User: The target is a bacterial DUF2442 domain-containing protein: MGILAAAADERVADVRFDEDRLIVDLMDGRTIAVPLAWYPRLFEATPAQRAHWEKIGAGYGIHWPDIDEDLSTEGLLRGAPAPRVKAA
The starting nanobody is: QVQLVESGGGLAQAGGSLRLSCAASGRTSSIKAMAWFRQPPGKEREFVAAGLVSRDTYYYADSVKGRFTISRDNAKNTVYLQMNSLKPEDTAVYYCAASERSAFAESDDMDYWGQGTQVTVSS

Modelled complex:
């Protein structure tokens, strides 16, 4: 249990969607809303695919297995585009 | 099946730097994610940083953001942790971990662990 309630905690608490935005609630009480158009795989996904997410990176990331998409909360806060696949 | 060997630990002064390495051997093609955890004296093991093998996505605990950088050498199956601006609270045994799944939320999701390397930061 964390005892520094006033400190930032950028771990994911919940993931939600509206018509045109990805909405991410953080453990510290902040909410980030970003345009879905920034994330083409999420934009083109069905509601069921979007709802099927899981935490990764000890809660600092979100993975959508049905569409193979990965985002970090740091990237969302910074306004980063969808991460690129690494070159082999 | 997969062995992980950490190196690069030791003693540093506050404000200093260290670079940890974790070399993976064995059936390394099964690895989807590699991570660093640490266990401070008298505390539970905690997440530090992680990276996915197939994607340019990296994760950092709040306590190390801006100071630590994880990187990977694909050719050597080696992950690194560059630790800058070290603080006494960074003192811990640092563990490398790997998972055969890209999805992991906590230490229990890791399939392989190294033996650990001690990092001690004096003030």
């Amino acid at each position: 249990m964390g005892i520094l309630a006033a400190a930032a905690d950028e771990r994911v608490a919940d993931v939600r969607f509206d018509e045109d935005r990805l909405i991410v609630d953080l453990m510290d009480g902040r909410t980030i809303a970003v345009p879905l158009a920034w994330y083409p795989r999420l934009f083109e996904a069905t509601p069921a695919q979007r709802a099927h997410w899981e935490k990764i990176g000890a809660g600092y990331g979100i993975h959508w297995p049905d569409i193979d998409e990965d985002l970090s909360t740091e990237g969302l806060l910074r306004g980063a585009p969808a991460p690129r696949v690494k070159a082999a | 099946q997969v062995q992980l060997v950490e190196s690069g630990g030791g003693l540093a002064q506050a404000g200093g730097s260290l670079r940890l390495s974790c070399a993976a051997s064995g059936r390394t093609s099964s690895i989807k994610a590699m991570a660093w955890f640490r266990q401070p004296p008298g505390k539970e093991r905690e997440f530090v940083a992680a990276g996915l093998v197939s994607r340019d996505t990296y994760y950092y605990a709040d306590s190390v953001k801006g100071r630590f950088t994880i990187s990977r050498d694909n050719a050597k199956n080696t992950v690194y942790l560059q630790m800058n601006s070290l603080k006494p609270e960074d003192t811990a045994v640092y563990y490398c971990a790997a998972s055969e799944r890209s999805a992991f939320a906590e230490s229990d999701d890791m399939d392989y662990w190294g033996q650990g390397t001690q990092v001690t930061v004096s003030s």
Where do they meet?

Expert: The binder's CDR2, CDR3 and neighboring framework cover the target's Glu54 to Gly61 stretch and an acidic patch at Asp68, Glu69 and Asp70. Every structure and outcome here is a computed prediction, not a measurement. Numbering is sequential along each chain, not an antibody scheme.

User: What happens when the binder takes the mutations Ser54→Asp, Arg55→Glu and Tyr58→Lys?

Expert: Predicted affinity decreases, and the start remains the running best. No reliable pose emerges. Binder Arg55 had salt bridges to all three acids in the patch, so adding negative charge nearby plausibly causes repulsion, though no mutation is isolated.

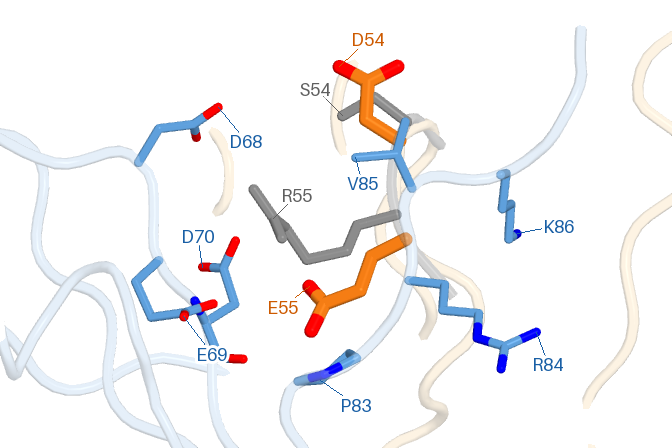
Arg55→Glu and Ser54→Asp laid onto the earlier pose near target Asp68 to Asp70, with old side chains gray, new ones orange and target residues blue. In every panel, a dashed line is a polar contact in that particular model; the text goes by what most predictions agree on, which may be fewer bonds.

User: And Arg55→Lys alone?

Expert: It is predicted to bind far better and becomes the running best. Lysine gives up the bridge to target Glu69, keeps those to Asp68 and Asp70, and newly packs against Asp68 and Val85. Its slimmer tip may fit more easily, but the contacts hardly explain so large a gain.

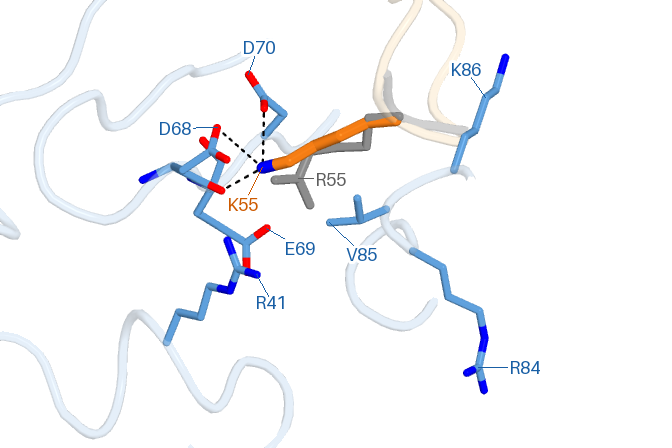
Arg55→Lys with target Arg41 and Asp68 to Asp70.

User: What about adding Ile31→Leu, Asp56→Pro and Ser102→Lys?

Expert: Predicted affinity is about level, so none is kept. In CDR3, binder Lys102 forms salt bridges to target Asp68 and Asp70, but binder positions 54 and 56 lose their backbone hydrogen bonds to target Lys86 and Arg84. These effects may cancel.

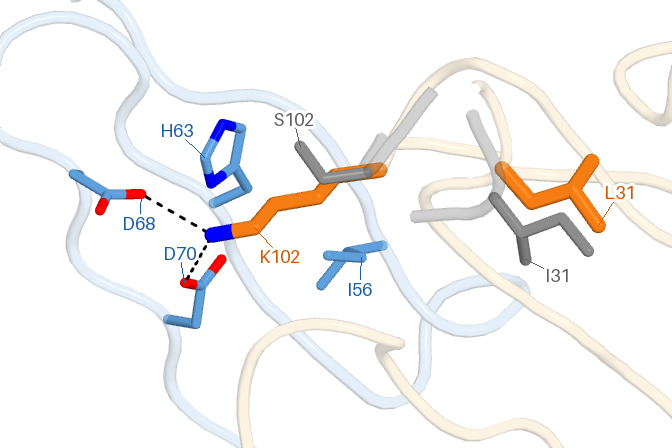
Ser102→Lys and Ile31→Leu, with target Asp68 and Asp70.

User: Leu52→Thr, Tyr58→Ile and Phe104→Ile?

Expert: The calculation strongly disfavors this step, and it is dropped. Binder Leu52 and Phe104 both lay against target Ile56, so smaller, branched replacements may cover it poorly. Without a dependable pose, that is conjecture.

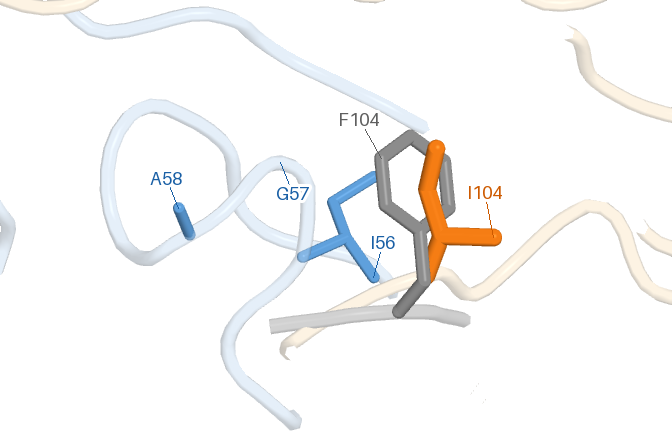
Phe104→Ile with target Ile56, Gly57 and Ala58.

User: How do Asp56→Pro, Ser102→Lys and Glu106→Asp fare?

Expert: They score about even with the running best, which stands. Binder Lys102 again reaches the two aspartates, while the same CDR2 backbone bonds disappear. Binder position 106 has no lasting contact with either side chain.

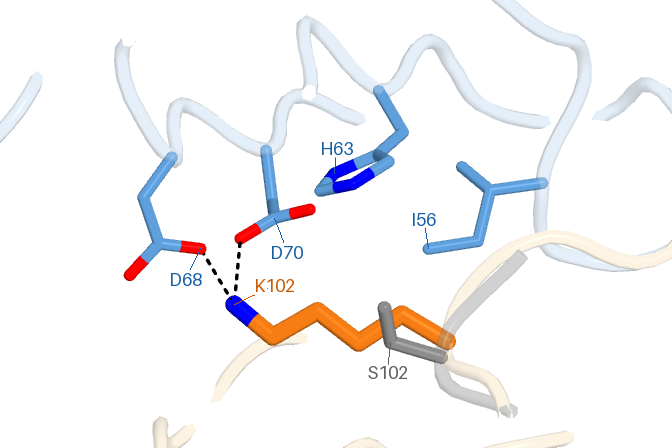
Ser102→Lys with target His63, Asp68 and Asp70.

User: And Ile31→Leu, Ala33→Val and Ser102→Lys?

Expert: Predicted affinity increases, and all three carry forward. Where serine only grazed target Ile56 and His63, lysine rests against both and pairs with Asp68 and Asp70. The two CDR1 residues make no steady contact, and this step cannot separate their share.

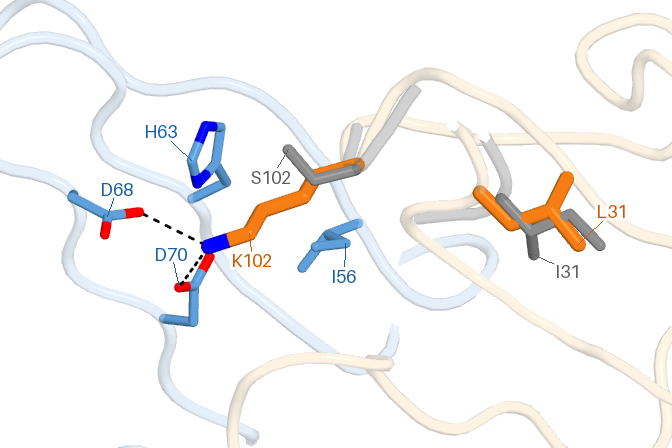
Ser102→Lys and Ile31→Leu, with target Ile56, His63, Asp68 and Asp70.

User: What do Val53→Thr, Asp56→Pro and Tyr58→Thr do?

Expert: This variant scores above the running best and replaces it. CDR2 loses its backbone bonds to target Arg84 and Lys86, so the contacts do not explain the gain. Proline might stiffen the loop, but both earlier variants containing it only broke even.

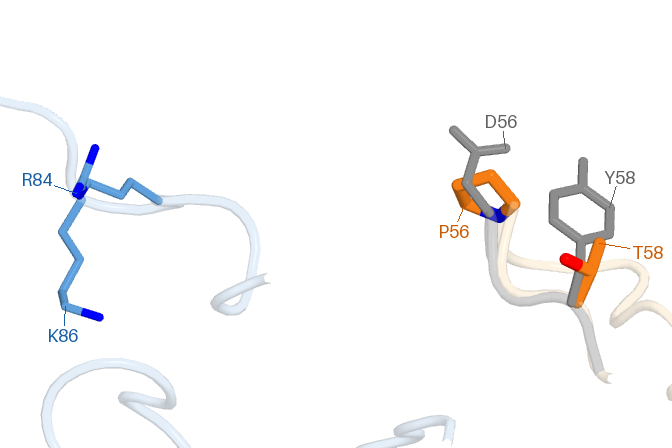
Asp56→Pro and Tyr58→Thr with target Arg84 and Lys86.

User: Leu52→Ala, Lys55→Ser and Lys102→Ser?

Expert: The result is predicted to bind far worse and is set aside. Both binder lysines' salt bridges vanish, and alanine no longer reaches target Ile56 or Asp70. Lost charge pairing and lost packing could each contribute.

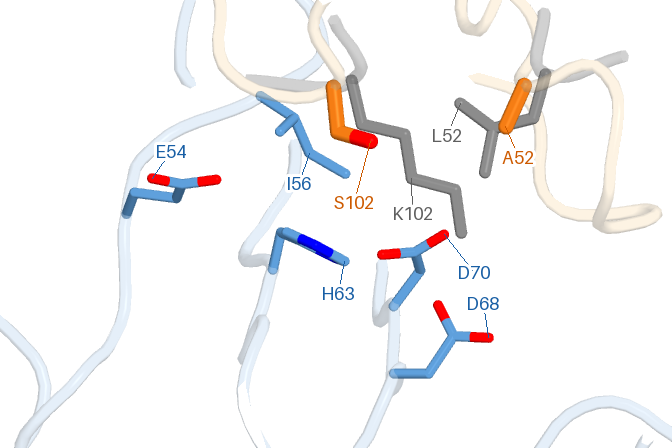
Lys102→Ser and Leu52→Ala with target Ile56, His63, Asp68 and Asp70.

User: How about Lys55→Tyr, Lys102→Ser and Ala105→Leu?

Expert: Predicted affinity decreases sharply, leaving the running best in place. The binder's placement is uncertain, but neither tyrosine nor serine can supply the positive charge that faced the target's aspartates. Leucine also adds bulk where binder Ala105 met target Lys55.

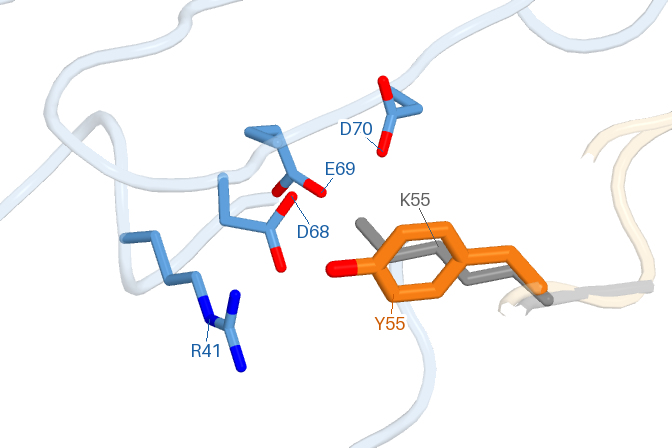
Lys55→Tyr laid onto the earlier pose, with target Arg41 and Asp68 to Asp70.

User: Lys55→Arg, Phe104→Asp and Ala105→Ile?

Expert: These score far below the running best and are discarded. Arginine regains the bridge to target Glu69, though it was already the less favored residue here. Binder Asp104 puts a charge where a ring covered target Gly57 and Ala58, and binder Ile105 loses alanine's contact with target Lys55. Any of these may hurt.

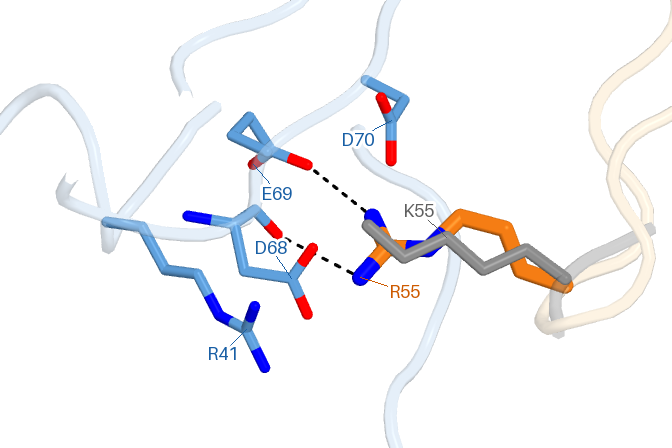
Lys55→Arg with target Arg41 and Asp68 to Asp70.

User: What does Phe104→Tyr do by itself?

Expert: It is disfavored by the calculation, so phenylalanine stays. The ring still lies on target Gly57 and Ala58, but its residue's backbone bond to target Lys55 goes, as does binder Ala105's packing there. The added hydroxyl may nudge CDR3 out of position.

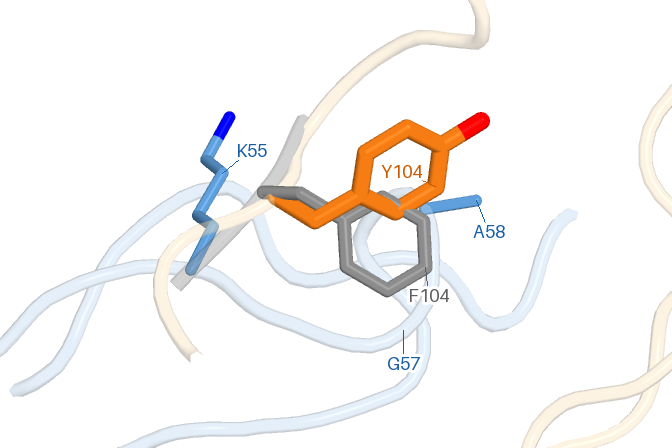
Phe104→Tyr with target Lys55, Gly57 and Ala58.

User: And Thr57→Ala, Tyr59→Leu and Phe104→Leu?

Expert: Binding is predicted to be far worse, and the step is not kept. No trustworthy pose is available. Binder Tyr59 and Phe104 both covered target Gly57, and flat rings probably suit that exposed backbone better than leucines do.

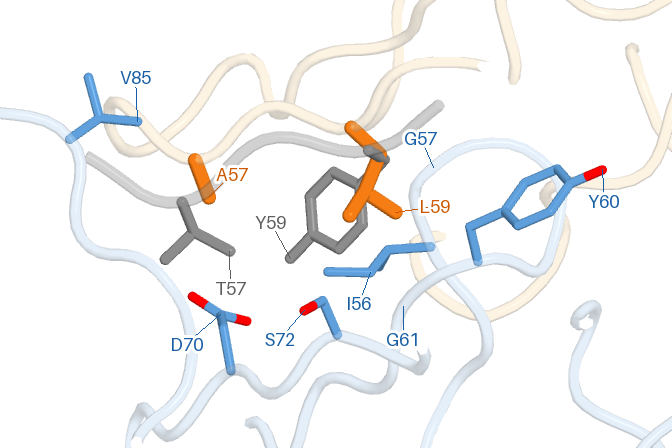
Tyr59→Leu and Thr57→Ala with target Ile56, Gly57, Tyr60 and Asp70.

User: What about Leu52→Arg?

Expert: Predicted affinity decreases steeply, so leucine remains. Arginine forms its own salt bridges to target Asp68 and Asp70, but both binder lysines lose their packing against Asp70, and Lys102 also leaves target Ile56. A third positive side chain seems to crowd a site that is already served.

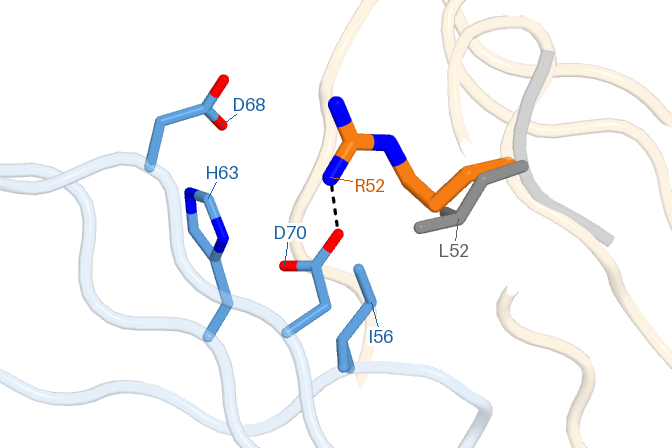
Leu52→Arg with target Ile56, His63, Asp68 and Asp70.

User: Lys102→Ser on its own?

Expert: It scores far below the running best, which keeps its lysine. Serine loses the bridges to target Asp68 and Asp70 and only brushes Ile56 and His63. This single mutation shows how much the prediction depends on Lys102 in this design, probably for both reach and charge.

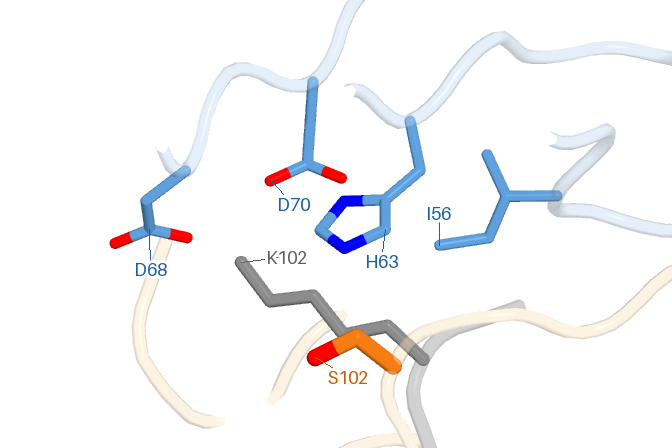
Lys102→Ser with target Ile56, His63, Asp68 and Asp70.

User: And Tyr59→Val?

Expert: The calculation strongly disfavors it, and tyrosine is retained. Valine still touches target Gly57, Tyr60 and Ser72 but misses Ile56 and Gly61, and binder Lys102 also slips off Ile56. The large ring appears to support its neighbor's fit as well as its own.

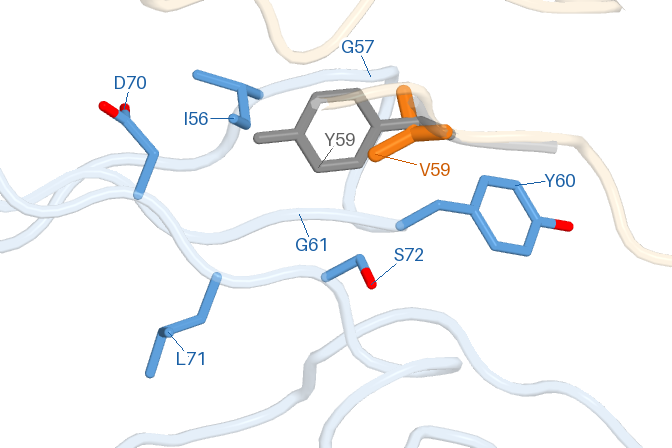
Tyr59→Val with target Ile56, Gly57, Tyr60, Gly61 and Ser72.

User: What comes of Tyr59→Met, Lys102→Asn and Phe104→Val?

Expert: They are predicted to bind far worse, and the running best holds. Methionine keeps most of tyrosine's contacts but misses target Ser72. Asparagine hydrogen-bonds to target His63 in place of the salt bridges, and valine loses the backbone bonds to target Lys55 and Ala58. The blame cannot be divided among them.

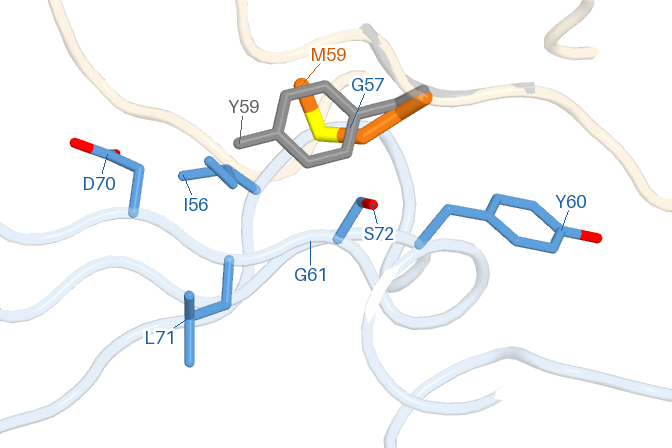
Tyr59→Met with target Ile56, Gly57, Tyr60, Gly61 and Ser72.

User: Which design comes out best overall?

Expert: The one carrying Ile31→Leu, Ala33→Val, Val53→Thr, Arg55→Lys, Asp56→Pro, Tyr58→Thr and Ser102→Lys. It is predicted to bind far better than the start, with a confidently modelled interface.
Its sequence is: QVQLVESGGGLAQAGGSLRLSCAASGRTSSLKVMAWFRQPPGKEREFVAAGLTSKPTTYYADSVKGRFTISRDNAKNTVYLQMNSLKPEDTAVYYCAASERKAFAESDDMDYWGQGTQVTVSS

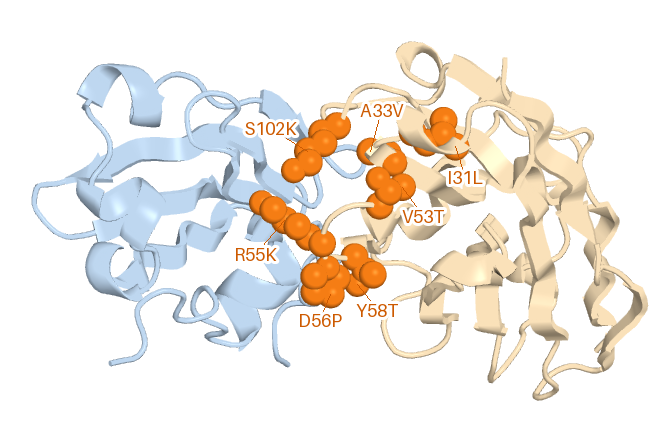
The final complex, with the target pale blue, the binder pale orange and side chains that differ from the start as orange spheres.

User: So what does this target want from a binder?

Expert: The predictions favor lysines at binder positions 55 and 102, both pairing with target Asp68 and Asp70, and a nonpolar Leu52 against target Ile56. They also favor rings over the target's glycine-rich loop: binder Tyr59, and Phe104 with its backbone bonded to target Lys55 and Ala58. Binder Phe47, Ala61, Asp62 and Lys65 complete the interface around target Tyr60 and Glu10, though none is varied here. CDR2's backbone bonds to target Arg84 and Lys86 appear dispensable.

On the binder, the single mutations argue against arginine at 52 or 55, valine at 59, serine at 102 and even an added hydroxyl at 104. Combined mutations suggest, less firmly, avoiding acids facing the acidic patch and nonaromatic residues at 104. An extra salt bridge alone does not promise higher predicted affinity, and seems to help only when the surrounding packing survives.